# Reading an antibody interface, one replacement at a time

The target is a YdgH/BhsA/McbA-like domain-containing protein from Enterobacteriaceae: MKSIKLLLAAMLVFTSIGQAFAIEEVQSSEGRVAIGSVSASGALTLDDLTAELGHKAQAAGASSFRVVSAGGRNTLNGVAELYK

The starting antibody Fv, numbered sequentially along each chain: VH: DVQLQESGPSLVKPSQTLSLTCSVTGDSISYVDWSWIRKFPGNRLEYMGYVDDDGNTNYNPSLKSRISITRDTSKNQYYLDLNSVTTEDTATYYCANGNLTYWGQGTLVTVSA VL: DIVLTQSPATLSVTPGNSVSLSCRASQSIGDNLHWYQQKSHESPRLLIKYKNERLSGIPSRFSGSGSGTDFTLSINSVETEDFGMYFCQQLSTTTWTFGGGTKLEIK

Predicted starting complex, target first:
Amino acid sequence: MKSIKLLLAAMLVFTSIGQAFAIEEVQSSEGRVAIGSVSASGALTLDDLTAELGHKAQAAGASSFRVVSAGGRNTLNGVAELYK
Amino acid sequence: DVQLQESGPSLVKPSQTLSLTCSVTGDSISYVDWSWIRKFPGNRLEYMGYVDDDGNTNYNPSLKSRISITRDTSKNQYYLDLNSVTTEDTATYYCANGNLTYWGQGTLVTVSA
Amino acid sequence: DIVLTQSPATLSVTPGNSVSLSCRASQSIGDNLHWYQQKSHESPRLLIKYKNERLSGIPSRFSGSGSGTDFTLSINSVETEDFGMYFCQQLSTTTWTFGGGTKLEIK
């Protein structure tokens, strides 16, 4: 219990400094205004690819992103569309 | 708002490097992807590749040995270099944003001896 | 590479009539299919995203349907401004490809 509270406190400090916890990944562009795309390469898992795309989307000033392309053999590459 | 314009030579000799510039206005190129596309005589479109916010690239495999896409964020420009061209590279070249919603007007490049 | 086959190559139509343009993918691409229009001496214009999401400013006579491997662009009551080339594009993989196009021309 004590170690869990310390971990939560550290995570809260991290998220408070970094603004919103995670940029929203969406599965539809309906009702959204696209502002461009970002891409990532060399990810080992789909979750890692999505996390990197989300980080780039946030840095670009997007409110949400949609993974629209993904592929690769040993590592994953992907593209996400960004929304206002 | 975002506008793209291609510039460069309209005539290139075989075996030379085709070099084009895309000038972007209305937004910074720093944070998102930017694309090159070409349209051959006969109306076939080919996606050539993109450059991302880190300067990393993803190229059409058919071009990978000959293509280079680079950028200069201080000029808000990005570039296409296509090496060792042949007459089969004659096409209209377009720059576009990463999700292909904004396109330049296109520039015809003829490869001829 | 994912091959997109568009048919017919040329479609002749009298203004006021409706048409359907076909795009078939060599493998399933889900809903990851865009439609573009290109008129003479113009750049391609994105009409429809992700199978059926019409962009703002695109007339409601344009609609998209299908999924997986078979996709259709429908134009109800074709107008003279609609003549030109139509291309489909897949973005399911990071190697994006276009169909060969359908030329829509006046009959």
């Amino acid at each position: 219990m004590k170690s869990i509270k310390l971990l939560l406190a550290a995570m809260l400090v991290f998220t408070s400094i970094g603004q919103a916890f995670a940029i929203e990944e969406v599965q539809s562009s309906e009702g959204r205004v696209a502002i461009g795309s970002v891409s990532a390469s060399g990810a080992l898992t789909l979750d890692d690819l999505t996390a990197e795309l989300g980080h780039k989307a946030q840095a670009a000033g997007a409110s949400s992103f949609r993974v629209v392309s993904a592929g690769g053999r040993n590592t994953l590459n992907g593209v996400a569309e960004l929304y206002k | 708002d975002v506008q793209l314009q291609e510039s460069g030579p309209s005539l290139v000799k075989p075996s030379q490097t085709l070099s084009l510039t895309c000038s972007v206005t209305g937004d910074s190129i720093s944070y998102v992807d930017w694309s090159w596309i070409r349209k051959f005589p006969g109306n076939r479109l080919e996606y050539m590749g993109y450059v991302d916010d880190d300067g990393n690239t993803n190229y059409n495999p058919s071009l990978k040995s000959r293509i280079s896409i680079t950028r200069d964020t201080s000029k808000n420009q990005y570039y296409l270099d296509l090496n060792s061209v042949t007459t089969e590279d004659t096409a209209t070249y377009y720059c576009a944003n990463g999700n292909l919603t904004y396109w330049g007007q296109g520039t015809l490049v003829t490869v001829s001896a | 590479d994912i091959v997109l086959t568009q048919s017919p190559a040329t479609l002749s139509v009298t203004p006021g009539n409706s048409v359907s343009l076909s795009c078939r993918a060599s493998q399933s691409i889900g809903d990851n299919l865009h439609w573009y229009q290109q008129k003479s001496h113009e750049s391609p214009r994105l009409l429809i995203k992700y199978k059926n999401e019409r962009l703002s400013g695109i007339p409601s006579r344009f609609s998209g349907s299908g999924s997986g491997t078979d996709f259709t662009l429908s134009i109800n009551s074709v107008e003279t401004e609609d003549f030109g080339m139509y291309f489909c594009q897949q973005l399911s993989t990071t190697t994006w490809t276009f169909g060969g196009g359908t030329k829509l021309e006046i009959k």

All structures and binding effects here are computed predictions, not measurements.

## The CDR-L3 and CDR-H2 loops

The first mutant has T to L at position 93 of the light chain, and binding is expected to decrease relative to the starting design, which remains the incumbent. T93 grazes target S69 and A70, while leucine grazes only S69. Light L91 also loses its hold on target V68 and S69, and light T94 on N77, suggesting that the larger side chain unsettles the loop.

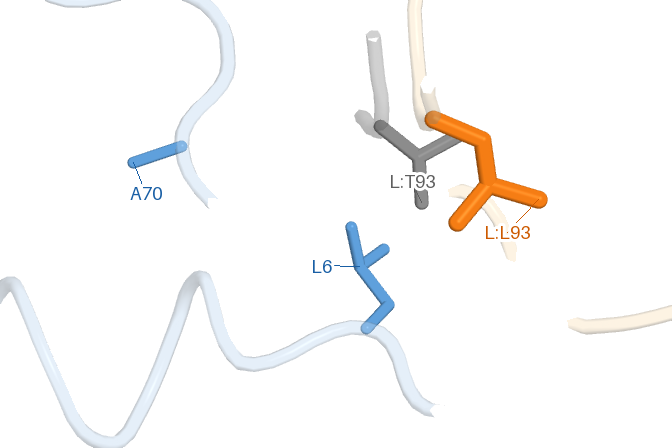
T to L at light position 93 near target A70, with the old side chain gray, the new one orange and the target blue. Throughout, dashed lines are the polar contacts of just the one model drawn; the text counts only contacts that most of the models share.

Carrying T to I at light position 94, the binder forms a predicted interaction that roughly matches the incumbent's. Packing moves from target A70 and N77 to G78, apparently an even trade between two β-branched side chains. Threonine stays.

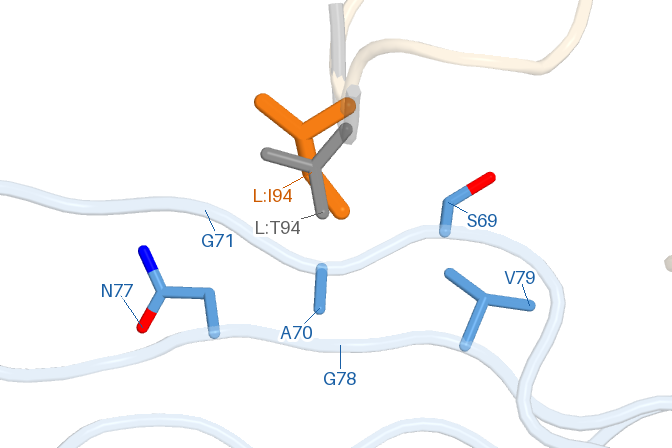
T to I at light position 94, with target A70, N77 and G78.

When D to Y at heavy position 53 is applied, modelled contact with the target should weaken sharply. D53 lies against K56 on a target helix and forms a salt bridge with it. The mutant cannot be placed reliably on the target, so we can only infer that a bulky ring suits this lysine poorly.

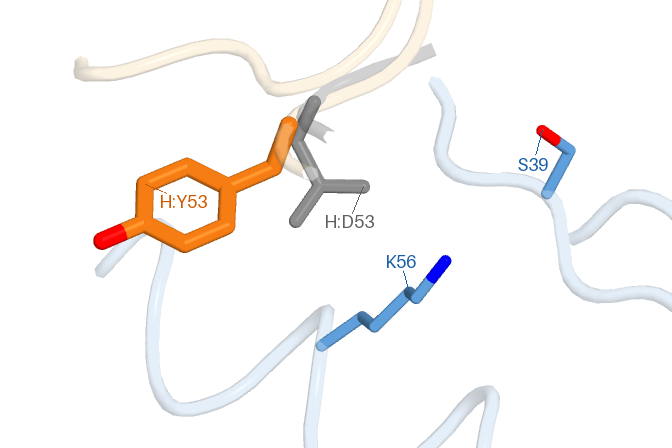
D to Y at heavy position 53, with target S39 and K56.

With S to Q at light position 92, binding is expected to increase, and this mutant becomes the incumbent. Serine brushes target S69 and A70, and the longer glutamine also reaches V68. Such faint contacts do not explain the gain.

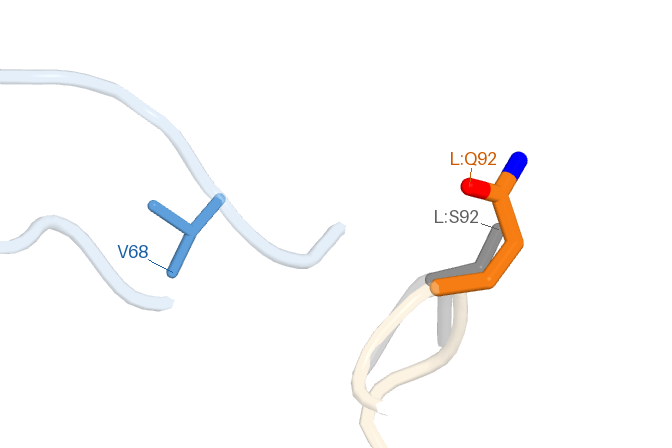
S to Q at light position 92, with target V68.

Carrying Y to Q at heavy position 50, the binder forms a weaker predicted interaction than the incumbent. Tyrosine rests on target S39 and V79, whereas glutamine offers only a hydrogen bond to S39. Heavy Y31 picks up target A59, but the ring's broad coverage probably counts for more.

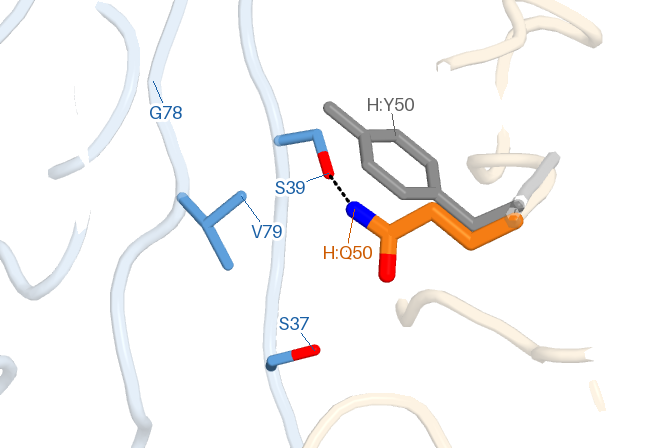
Y to Q at heavy position 50, with target S39 and V79.

When D to N at heavy position 53 is applied, predicted binding should stay about level. Asparagine still lies against target K56, with a hydrogen bond in place of the salt bridge, and heavy Y31 gains A59. A small polar partner therefore seems sufficient, charged or not. The incumbent keeps aspartate.

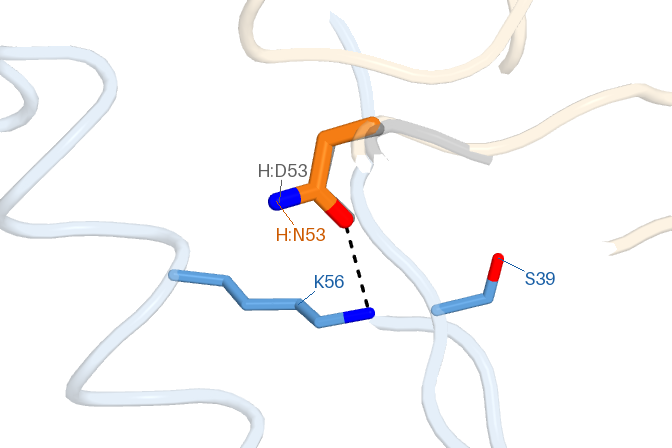
D to N at heavy position 53, with target S39 and K56.

## Around the target's strands and S29 loop

With E to H at light position 53, in CDR-L2, binding is expected to fall far below the incumbent's. Glutamate touches and hydrogen-bonds to target S29. Histidine may be a poor substitute for that flexible acid, but the mutant yields no trustworthy pose in which to check.

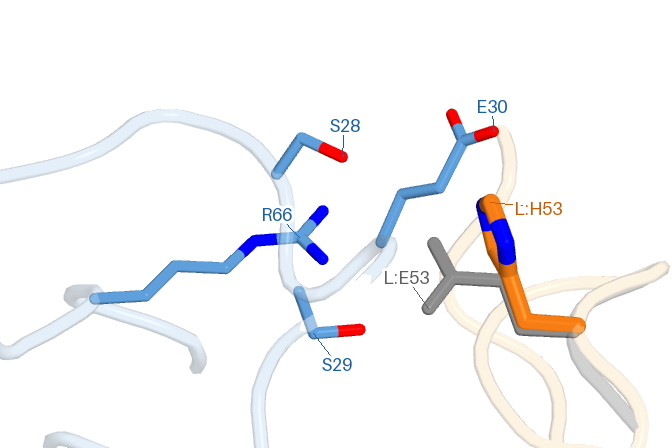
E to H at light position 53, laid onto the earlier pose, with target S29, E30 and R66.

Carrying L to I at light position 91, the binder forms a much weaker predicted interaction. Leucine packs against target V68 while its backbone hydrogen-bonds to S69, and isoleucine merely skims both. Light Y50 also loses target S29 and E81, despite small gains elsewhere. Moving the branch closer to the backbone plausibly spoils a close fit.

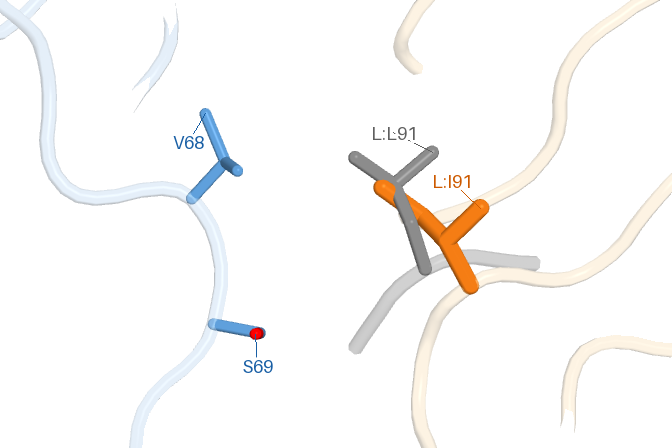
L to I at light position 91, with target V68 and S69.

When N to S at heavy position 58, in CDR-H2, is applied, modelled binding should weaken greatly. Neither residue touches the target consistently, yet light L91 loses target V68 and S69, and light T94 loses N77. N58 may support CDR-L3 indirectly, though its target contacts cannot tell us.

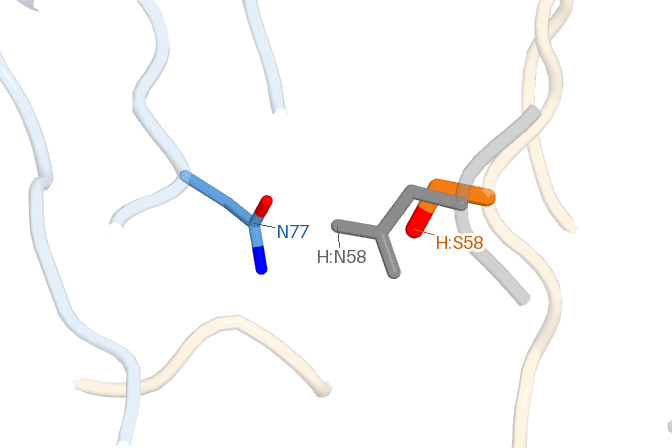
N to S at heavy position 58, with target N77.

With L to H at light position 91, binding is expected to decrease steeply. Histidine still covers target V68, but the backbone bond to S69 disappears. So do light Y50's contact with S29, its hydrogen bond to E81, and heavy D52's salt bridge with K56. Taken with isoleucine, this suggests that leucine's particular shape seats the loop.

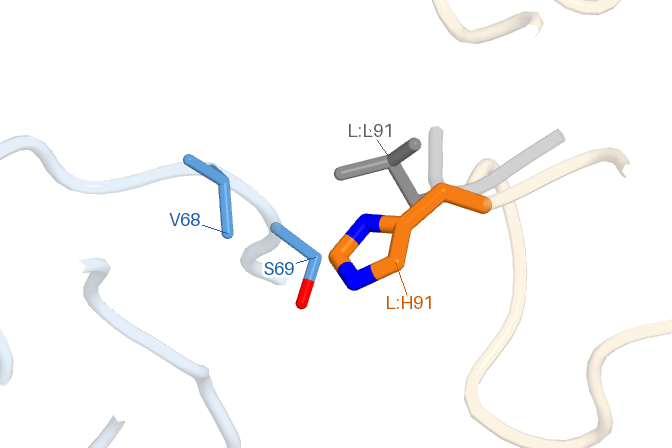
L to H at light position 91, with target V68 and S69.

Carrying Y to P at light position 50, the binder forms a far weaker predicted interaction than the incumbent. Tyrosine spans target S29, R66, V68 and E81 and hydrogen-bonds to E81, while proline hardly reaches R66. New hydrogen bonds appear elsewhere, but light L91 loses V68 and heavy N99 loses G36. Proline probably constrains CDR-L2 while offering nothing for the contacts it removes.

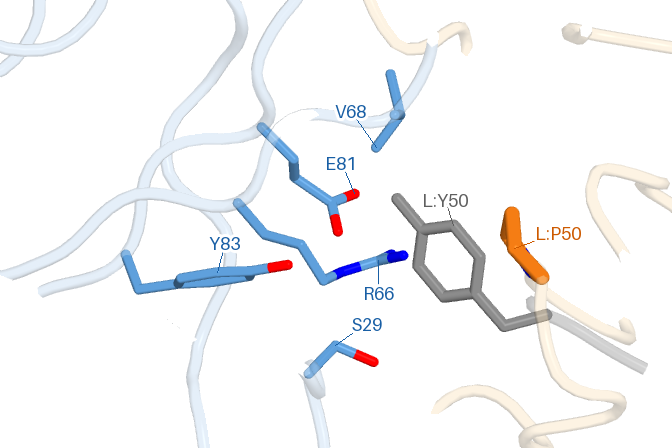
Y to P at light position 50, with target S29, R66, V68 and E81.

When D to L at heavy position 53 is applied, predicted binding should weaken severely, and no dependable pose emerges. Leucine is shaped much like aspartate but can neither ion-pair nor hydrogen-bond with target K56. The replacements here together point to a side chain that is both compact and polar.

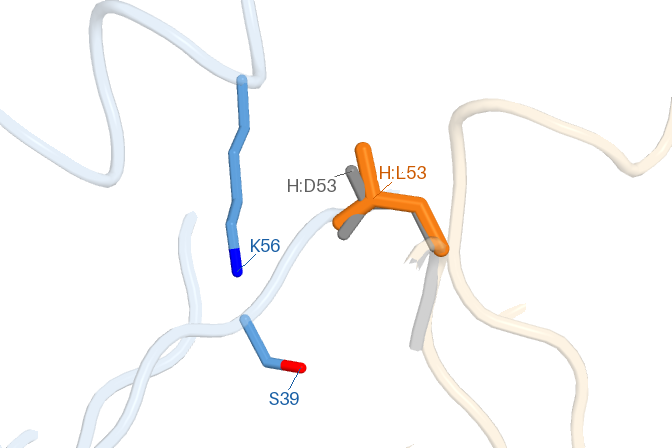
D to L at heavy position 53, with target S39 and K56.

With W to H at light position 96, binding is expected to decrease. Tryptophan hydrogen-bonds to target S69 and covers V79, whereas the smaller histidine ring, likely too short, holds neither. Light Y50's bond to E81 and heavy D52's bridge to K56 also go, and light K49 moves near the like-charged target R66.

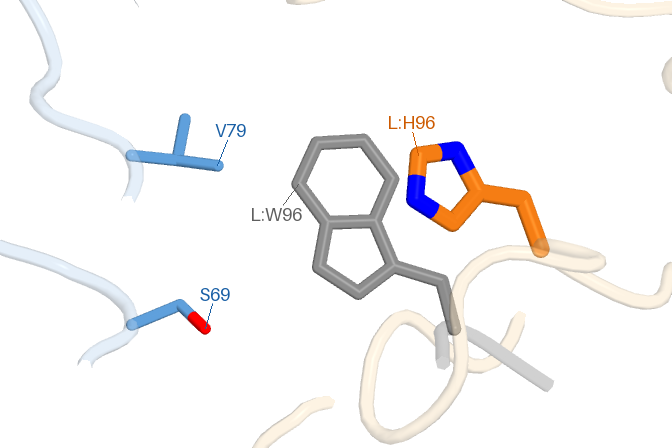
W to H at light position 96, with target S69 and V79.

## CDR-H1 along the strand and helix

Carrying D to N at heavy position 33, the binder forms a stronger predicted interaction, making this mutant the incumbent. Asparagine keeps the backbone pairing with target S37, the packing on S37 and V38, and the hydrogen bonds to S39. One hydrogen bond to S37 is lost, while heavy D52 gains one to S39. A neutral amide may be easier to bury against this uncharged strand.

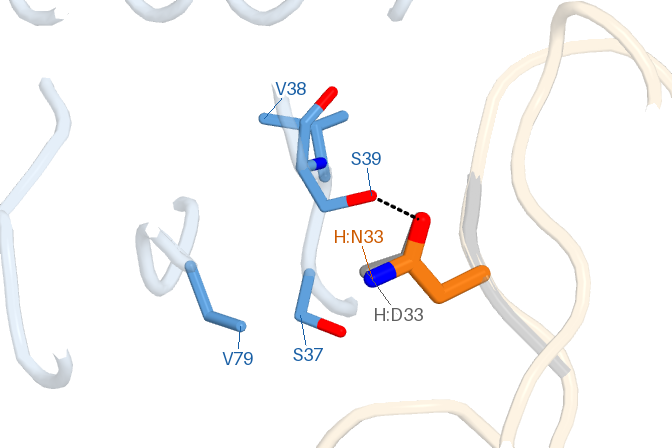
D to N at heavy position 33, with the old binder laid onto the new pose, beside target S37, V38 and S39.

When V to L at heavy position 32 is applied, modelled binding should strengthen, and the replacement joins the incumbent. Both residues lightly touch target S37, V38, A60 and L82, and leucine also reaches I35. It may fill this mostly nonpolar patch better. Elsewhere, heavy N99 now packs against target E81, and light E53 forms a salt bridge with R66.

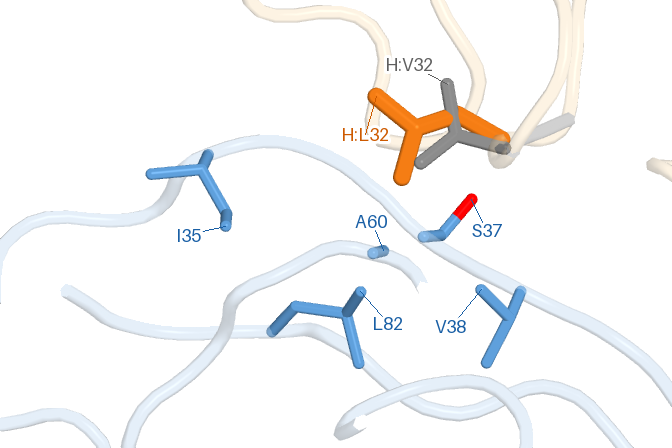
V to L at heavy position 32, with target I35, V38, A60 and L82.

With Y to F at heavy position 31, binding is expected to stay about level with the incumbent's. Either ring lies on A59 and A60 of the target helix, so the hydroxyl appears dispensable. Tyrosine stays.

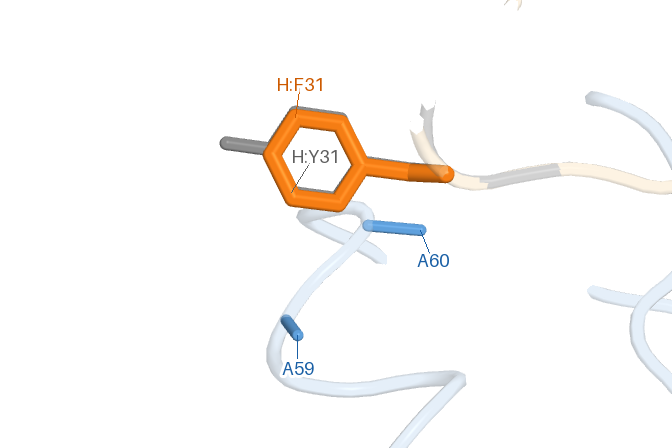
Y to F at heavy position 31, with target A59 and A60.

## The light chain near target R66

Carrying Y to D at light position 50, the binder forms a predicted interaction that about matches the incumbent's. Aspartate gives up the ring's packing and its bond to target E81, but hydrogen-bonds to S29 and takes over the R66 salt bridge from light E53. It also sits near the like-charged E81, as light K49 does near R66. Gains and costs seem to cancel, and tyrosine is retained.

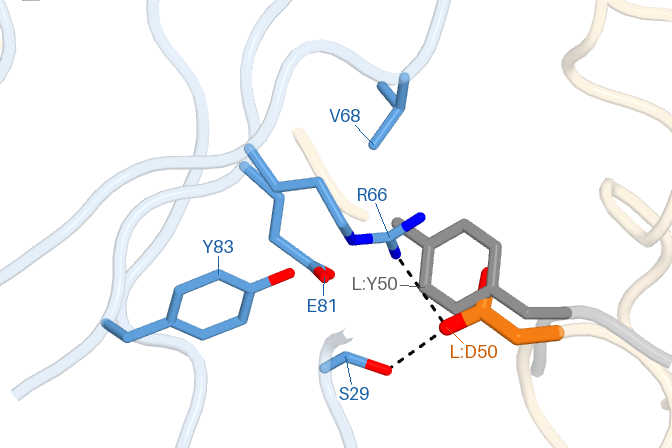
Y to D at light position 50, with target S29, R66 and E81.

When N to R at light position 32, in CDR-L1, is applied, predicted binding should strengthen, giving a new incumbent. Asparagine only brushes target V68, whereas arginine packs against it and hydrogen-bonds to the backbone of V67 and V68. Light D31 gains a salt bridge with target R66, while light E53 loses its own and heavy N99 no longer packs on E81. The added grip on the strand probably outweighs placing arginine near the positive R66.

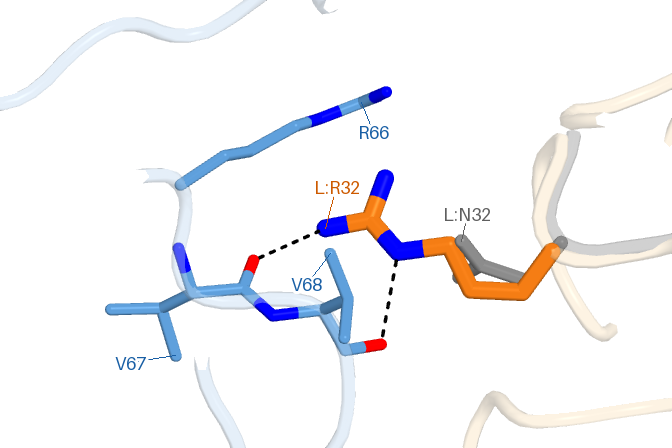
N to R at light position 32, with target R66, V67 and V68.

## What the target wants from a binder

The best design combines S to Q at light position 92, N to R at light 32, D to N at heavy 33 and V to L at heavy 32. It has a confidently modelled interface and is predicted to bind far better than the start.

Its sequence is: VH: DVQLQESGPSLVKPSQTLSLTCSVTGDSISYLNWSWIRKFPGNRLEYMGYVDDDGNTNYNPSLKSRISITRDTSKNQYYLDLNSVTTEDTATYYCANGNLTYWGQGTLVTVSA VL: DIVLTQSPATLSVTPGNSVSLSCRASQSIGDRLHWYQQKSHESPRLLIKYKNERLSGIPSRFSGSGSGTDFTLSINSVETEDFGMYFCQQLQTTTWTFGGGTKLEIK

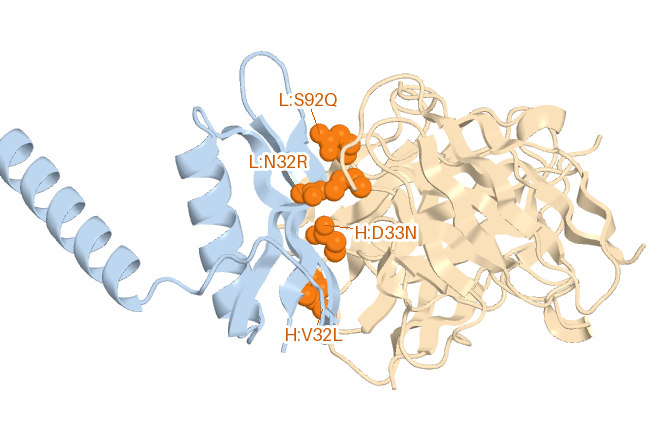
The final complex, with the target pale blue, the binder pale orange and side chains that differ from the start as orange spheres.

The predictions favor a binder that grips the backbone of the target's strands. Heavy N33 does this at S37 and S39, with leucine preferred at heavy 32. Light R32, L91 and Q92 do it from V67 to A70, with Q92 pairing backbone to backbone with A70 in the final model.

They also favor large aromatics, heavy Y50 and light W96, over target V79, and either ring at heavy 31 over A59 and A60. Target K56 meets heavy D52, D53 and D54, and position 53 does best with aspartate or asparagine. Around target S29, R66 and E81, the models favor glutamate at light 53 and accept tyrosine or aspartate at light 50.

The predictions argue against tyrosine or leucine at heavy 53, proline at light 50, histidine at light 53, and isoleucine or histidine at light 91. They also favor keeping light T93 and heavy N58, which make little direct contact but appear to help CDR-L3 stay seated.